Biochemist: The target is large ribosomal subunit protein uL29 from Thermoprotei: MKADEIRKMNVEERLKKLEELRLELAKLRLQAKMGLLKDTARVKNIRRDIARILTVMNEERRKVKVKT

The starting nanobody, numbered sequentially along its chain, is: EVQLVESGGGVVQPGGSLRLSCAASGFTIRYAQMYWYRQAAGIERELIASIWYDGDTDYADSVKGRFTISRDNSENTMYLQMNSLRAEDTGLYYCVKVDYYSNSGGEHILEKHWGQGTLVTVSS

Computed backbone of the complex, before any changes:
């Protein structure tokens, strides 16, 4: 996911997406622990998407404080 | 449809307490950013408290230490506990849902959804 796609989401959409990604990451981590994970790139991509969502939300939180 | 209904306002003596409620519908308060504003006669609306999606809170200096914002996600309701009330706290109190995003044209949009307000009067 690109940062611009995240910026077009509203707050609720971003938080729901974050929950989805965190749940998927937990599932993949369990699969890795059991020796069953084949798609290690998916884990890396999820972590990057989570980090991008949090970064966008933090940037906009600062902007909202200034504009309120 | 987003709806916000404030209640709990009234007349109270200086030093007294009130608890305001904001019942939310049309969205889930757990996934929202919520603010309390107040407006005294002849003055611009003042942001006095905020609660963020992660539970972090902020307060205006004029109310810090006396007011506490909170929410109950199971009741979809936000609260403002007001203690040690003063005459300058008199005004119309609004709960506000805040949303921010970029539109398809790249413009940064800040949307506010306001309740009708509940009146707080602090007088002897």
């Amino acid at each position: 996911m690109k940062a611009d796609e995240i910026r077009k989401m509203n707050v609720e959409e971003r938080l729901k997406k974050l929950e989805e990604l965190r749940l998927e990451l937990a599932k993949l981590r369990l699969q890795a622990k059991m020796g069953l994970l084949k798609d290690t790139a998916r884990v890396k991509n999820i972590r990057r998407d989570i980090a991008r969502i949090l970064t966008v939300m933090n940037e906009e939180r600062r902007k909202v404080k200034v504009k309120t | 449809e987003v709806q916000l209904v404030e209640s709990g306002g009234g007349v109270v003596q200086p030093g007294g307490s009130l608890r305001l409620s904001c019942a939310a519908s049309g969205f889930t308060i757990r996934y929202a950013q919520m603010y309390w504003y107040r407006q005294a006669a002849g003055i611009e609306r003042e942001l006095i408290a905020s609660i963020w999606y992660d539970g972090d809170t902020d307060y205006a200096d004029s109310v810090k230490g006396r007011f506490t914002i909170s929410r109950d996600n199971s009741e979809n309701t936000m609260y403002l506990q007001m203690n040690s009330l003063r005459a300058e706290d008199t005004g119309l109190y609004y709960c506000v849902k805040v949303d921010y995003y970029s539109n398809s044209g790249g413009e940064h949009i800040l949307e506010k959804h306001w309740g009708q307000g509940t009146l707080v009067t602090v007088s002897s």

Structural biologist: All structures and binding effects here are computed, not measured, and may be mistaken.

Biochemist: What's the likely effect of Y31V, in the binder's CDR1?

Structural biologist: Y31 lies against target E12, L15, K16 and E19, and hydrogen-bonds to E19. The change likely costs binding. The mutant can't be placed reliably, but valine is probably too short to cover that stretch of helix.

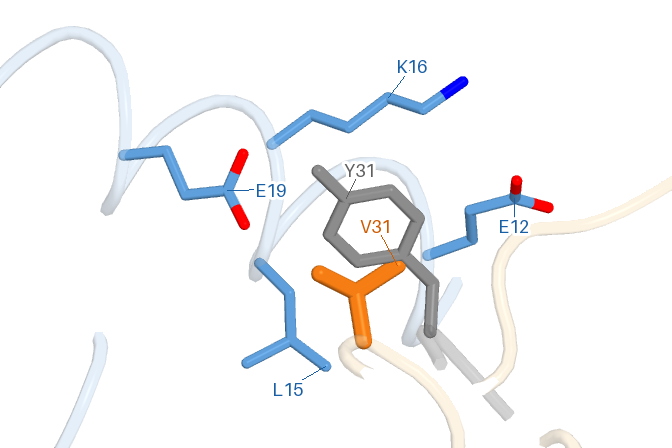
Y31V near target E12, L15, K16 and E19, with the old side chain gray, the new orange and target residues blue. Dashes in these pictures mark polar contacts in a single prediction; a bond that most other predictions lack is treated as absent in the text.

Biochemist: In the model, does Y31N tighten or loosen the complex?

Structural biologist: It replaces the same helix-covering tyrosine, and the modelled complex loosens. The new contacts are uncertain, but a small polar group apparently can't replace the ring either.

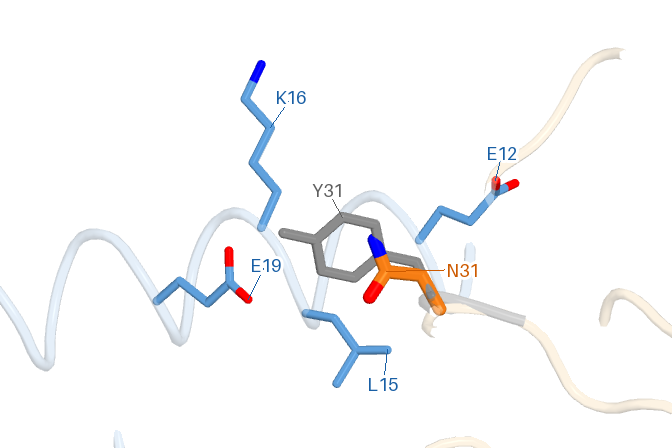
Y31N beside target E12, L15, K16 and E19.

Biochemist: What does D58G/Y100R/Y101H do to the strength of the complex?

Structural biologist: In CDR2, D58 forms a salt bridge with target K65; in CDR3, Y100 touches target E60 and V64, and Y101 target N10. The changes are predicted to weaken the complex. Without a dependable structure, I can't apportion the blame.

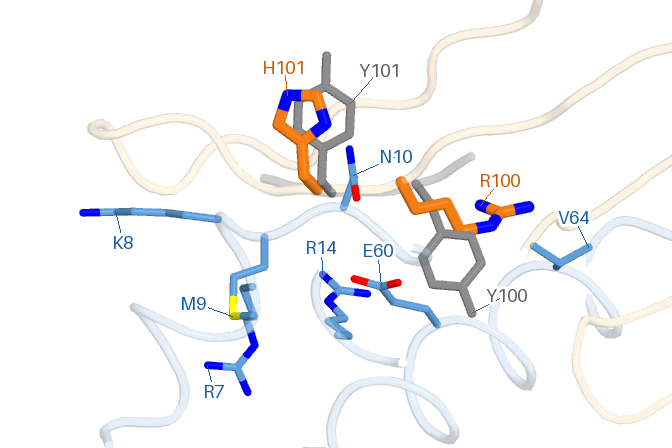
Y100R and Y101H, with target residues including N10, E60 and V64.

Biochemist: How does H108N bind compared with the reference, our best design so far?

Structural biologist: H108, in CDR3, only grazes target K63 and K67. The mutant is expected to bind much as the reference does. Asparagine grazes the same lysines, which may explain that. We keep histidine.

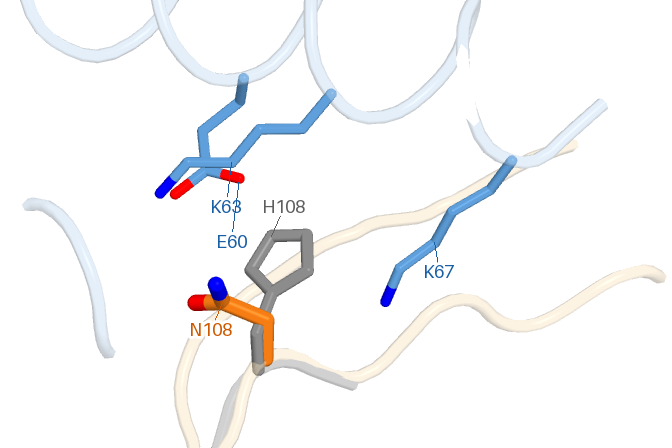
H108N near target E60, K63 and K67.

Biochemist: A basic question: what does W52N do to affinity?

Structural biologist: W52, in CDR2, rests on target R61, V64 and K65. The change reduces predicted affinity. No clear pose emerges, but asparagine probably can't cover the valine and the hydrocarbon stems of its charged neighbours.

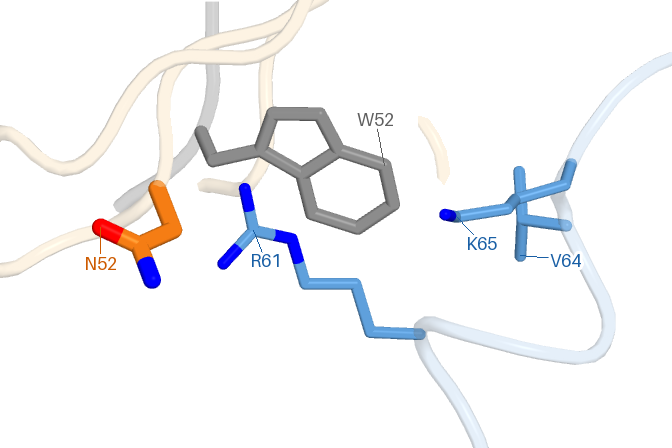
W52N facing target R61, V64 and K65.

Biochemist: Does Y53I/D99A/Y101F impair binding?

Structural biologist: Y53, in CDR2, contacts target L15 and M57. In CDR3, D99 hydrogen-bonds to target V11's backbone and Y101 touches target N10. Yes, predicted binding is impaired. The geometry is uncertain, and the three effects can't be separated.

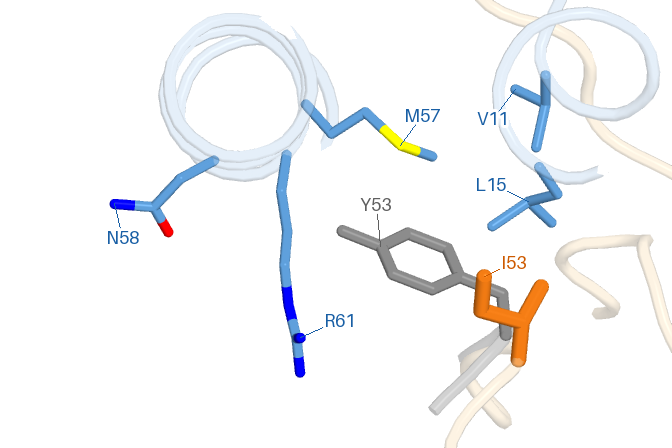
Y53I, overlaid on the reference pose, near target V11, L15, M57 and R61.

Biochemist: What's the likely effect of H108L?

Structural biologist: That histidine only skims target K63 and K67. Likely a gain in binding, making this mutant the reference. Leucine settles against target E60, K63 and K67, with a backbone hydrogen bond to K67, although binder Y101 leaves target N10. A nonpolar side chain probably suits the carbon stems of those charged residues.

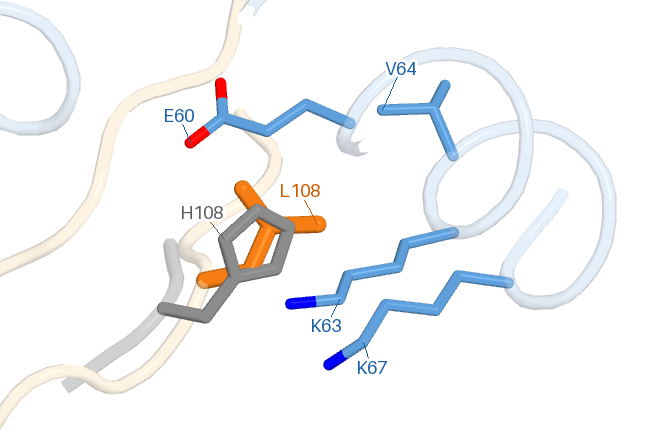
H108L among target E60, K63, V64 and K67.

Biochemist: Does L108R tighten or loosen the modelled complex?

Structural biologist: L108 sits against target E60, K63 and K67. Arginine loosens the modelled complex greatly. Its placement is unresolved, but a positive charge between two lysines is plausibly repelled.

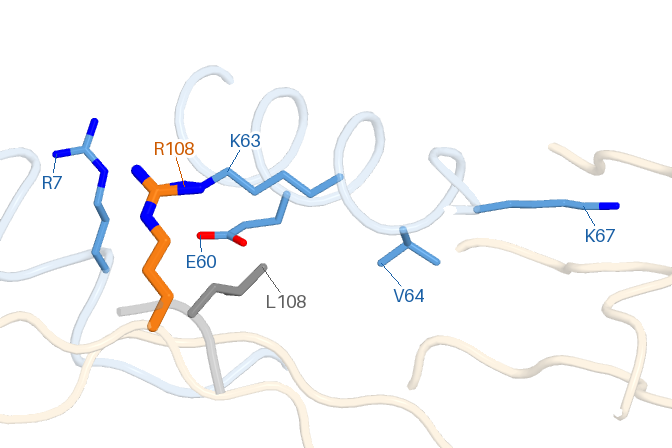
L108R with target R7, E60, K63, V64 and K67.

Biochemist: What does Y100V do to the strength of the complex?

Structural biologist: In this reference, Y100 spans target V11, E60 and V64. The change is predicted to weaken the complex severely. I have no trustworthy pose, but valine probably lacks the reach to bridge those two helical segments.

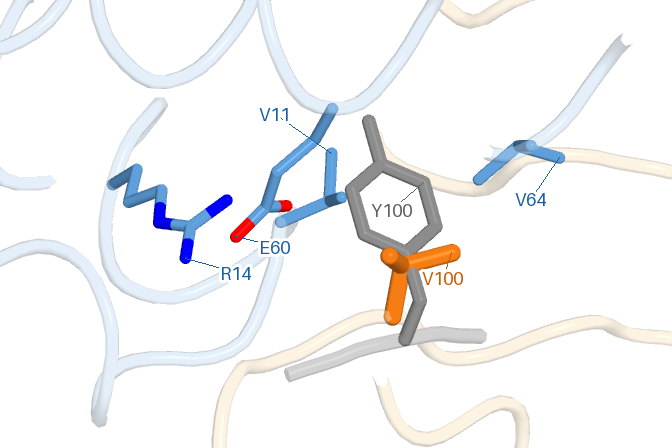
Y100V near target V11, R14, E60 and V64.

Biochemist: How does Y100L bind compared with the reference?

Structural biologist: Again the ring contacting target V11, E60 and V64 goes. The mutant is expected to bind more weakly, though the loss is smaller than with valine. Its contacts are uncertain; leucine's extra length may partly stand in for the ring.

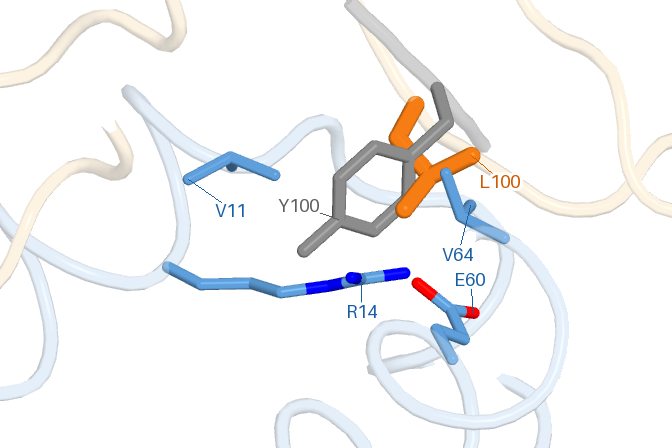
Y100L near target V11, R14, E60 and V64.

Biochemist: What does Q33L/W52N/L108F do to affinity?

Structural biologist: Q33, in CDR1, has no consistent contact. W52 covers target R61, V64 and K65, and L108 meets target E60, K63 and K67. Together the changes raise predicted affinity, and all three enter the reference.

L33 now touches target V64, F108 lies on target E60, K63 and V64, and N52 merely brushes target R61 and V64. The salt bridge to target K65 passes from binder D58 to D56, and binder Y35 trades target T68 for a hydrogen bond to V64's backbone. Since W52N alone was unfavorable earlier, the other changes may be outweighing it.

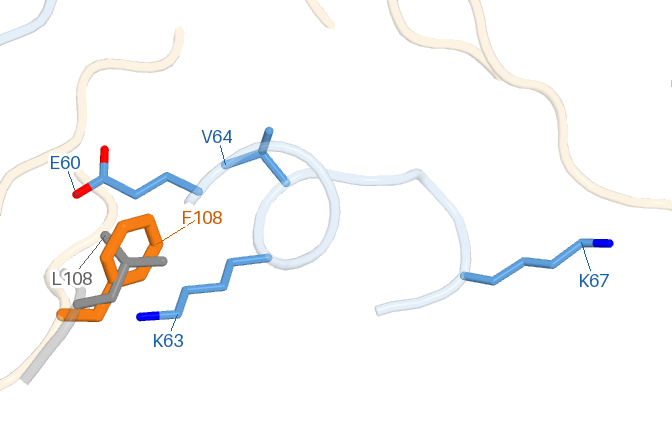
L108F among target E60, K63, V64 and K67.

Biochemist: Does L33F/Y53V/F108L impair binding?

Structural biologist: L33 touches target V64; Y53 covers target V11, L15 and M57; F108 meets target E60, K63 and V64. Yes, computed binding is badly impaired. Shrinking two aromatic contacts could contribute, as could crowding at 33, but no reliable structure settles it.

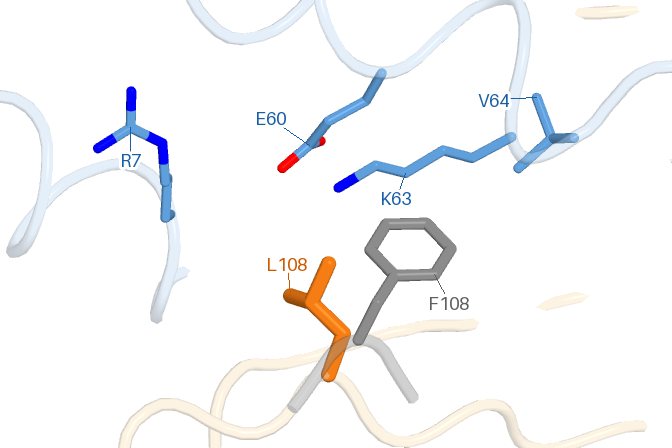
F108L, overlaid on the reference pose, near target R7, E60, K63 and V64.

Biochemist: What's the likely effect of N52W?

Structural biologist: N52 scarcely reaches target R61 and V64. Likely a gain in binding, and the reference takes it. Tryptophan again covers target R61, V64 and K65, probably burying more surface. Binder D58 regains its bridge to target K65, and binder Y35 shifts its hydrogen bond to target T68, while binder L33 slips away from target V64.

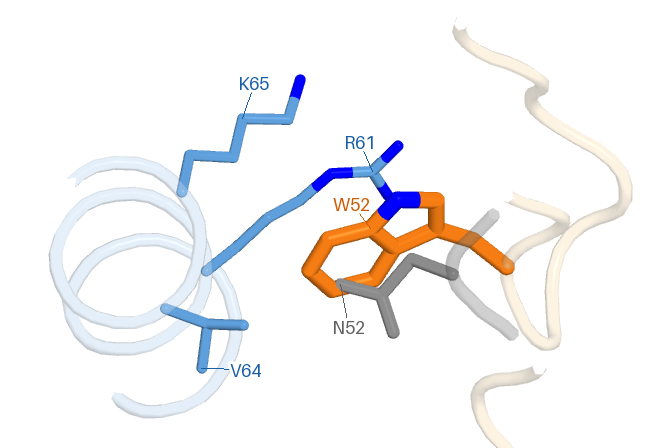
N52W facing target R61, V64 and K65.

Biochemist: In the model, does F108R tighten or loosen the complex?

Structural biologist: F108 now lies across target E60, K63, V64 and K67. The modelled complex loosens sharply. Arginine forms a salt bridge with target E60, but the ring's packing disappears, as does binder Y35's hydrogen bond to target T68. One ion pair apparently can't repay that, especially beside two lysines.

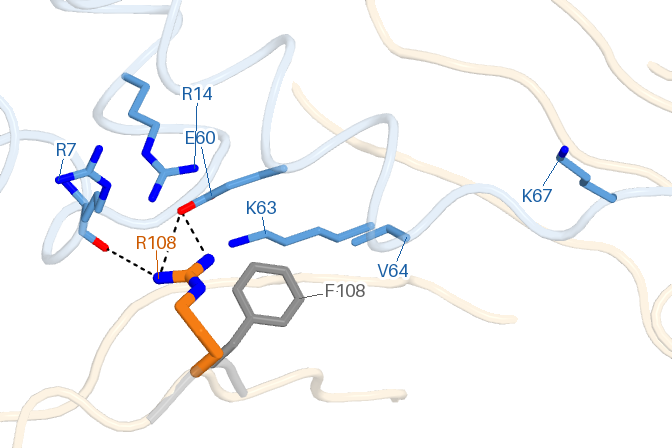
F108R with target residues including E60, K63, V64 and K67.

Biochemist: What does F108L alone do to the strength of the complex?

Structural biologist: It removes the same ring from target E60, K63, V64 and K67, and is predicted to weaken the complex. Leucine keeps the last three and adds a backbone hydrogen bond to K67, but loses E60. The broader phenylalanine seems to fill this patch better.

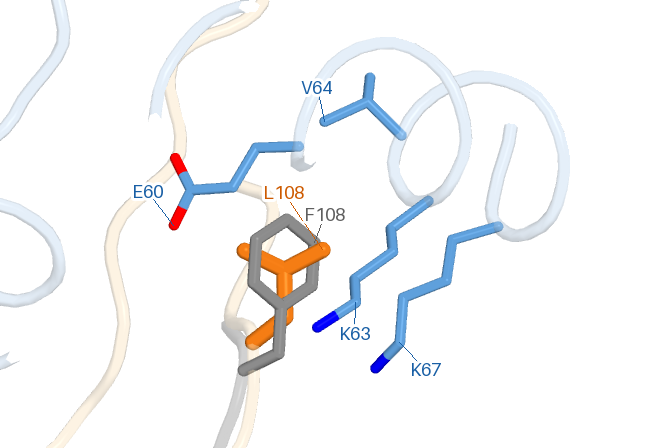
F108L among target E60, K63, V64 and K67.

Biochemist: How does W52M bind compared with the reference?

Structural biologist: W52 covers target R61, V64 and K65. The mutant is expected to bind about equally well, so tryptophan stays. Methionine retains only R61, but binder Y37 and V98 pick up target T68, and binder Y100 reaches target R14. Those gains may compensate, so a ring seems dispensable here.

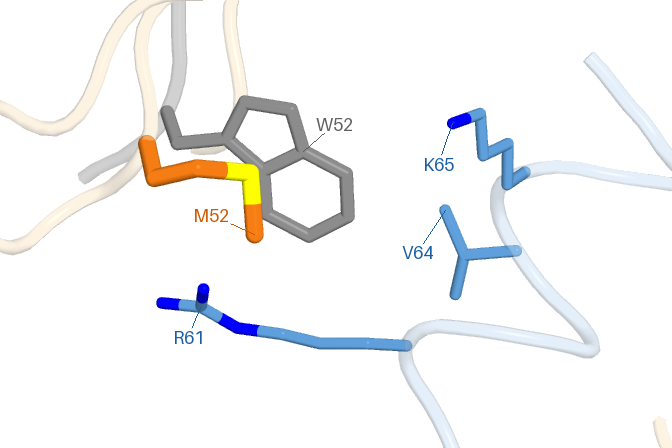
W52M facing target R61, V64 and K65.

Biochemist: What does Y31T/D54R/F108N do to affinity?

Structural biologist: Y31 covers target E12, L15, K16 and E19; D54, in CDR2, pairs with target R61; F108 spans target E60, K63, V64 and K67. Predicted affinity falls steeply. With no credible pose, I can only suspect some mix of two lost rings and repulsion from target R61.

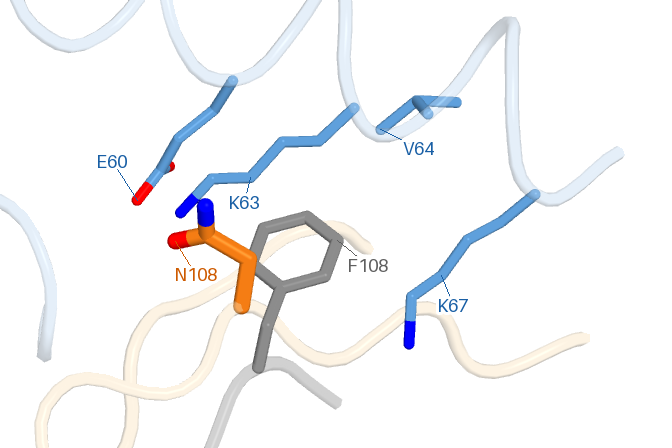
F108N, overlaid on the reference pose, near target E60, K63, V64 and K67.

Biochemist: Does L33N impair binding?

Structural biologist: L33 now only brushes target V64. No, predicted binding improves, and this mutant becomes the reference. Asparagine just grazes target V11, so its own contacts don't explain the gain. Neighbours may settle better: binder Y53 loses target V11 but hydrogen-bonds to target R61, binder D99 hydrogen-bonds to target N10, and binder V98 meets target T68.

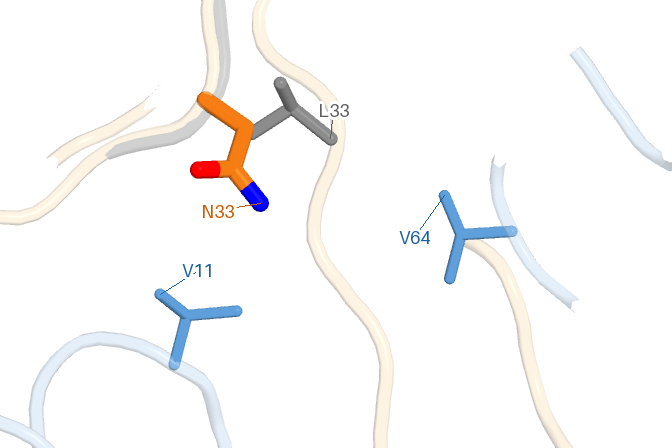
L33N near target V11 and V64.

Biochemist: Which design ranks best overall?

Structural biologist: That last mutant, which differs from the start by Q33N/H108F and is predicted to bind far better, with a confidently modelled interface: EVQLVESGGGVVQPGGSLRLSCAASGFTIRYANMYWYRQAAGIERELIASIWYDGDTDYADSVKGRFTISRDNSENTMYLQMNSLRAEDTGLYYCVKVDYYSNSGGEFILEKHWGQGTLVTVSS

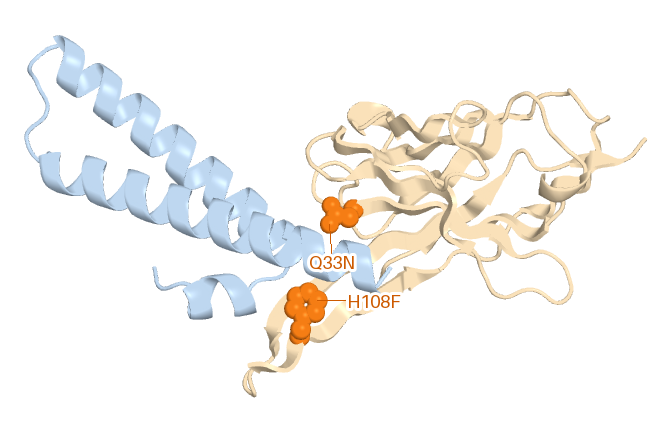
The final complex, with the target pale blue, the binder pale orange and side chains differing from the start as orange spheres.

Biochemist: So what does this target want from a binder?

Structural biologist: The predictions favor broad side chains laid across its charged helices. At binder position 108, phenylalanine leads leucine, which leads histidine. Tyrosine is preferred at 31, against target L15 and E19, and at 100, between target V11 and V64. Position 52 takes something large and nonpolar, tryptophan or methionine, while 33 does better with asparagine than leucine.

Around these, the model has binder R30 pairing with target E19, binder D54 and D56 with target R61, and binder Y53 resting on target L15 and M57. Binder D99 and S102 hydrogen-bond near the target's N-terminus, and binder Y35 and Y37 at its C-terminus. No mutant isolates those contributions.

The predictions argue against shrinking 31 or 100, against asparagine at 52, and strongly against arginine at 108, even when it finds a salt bridge.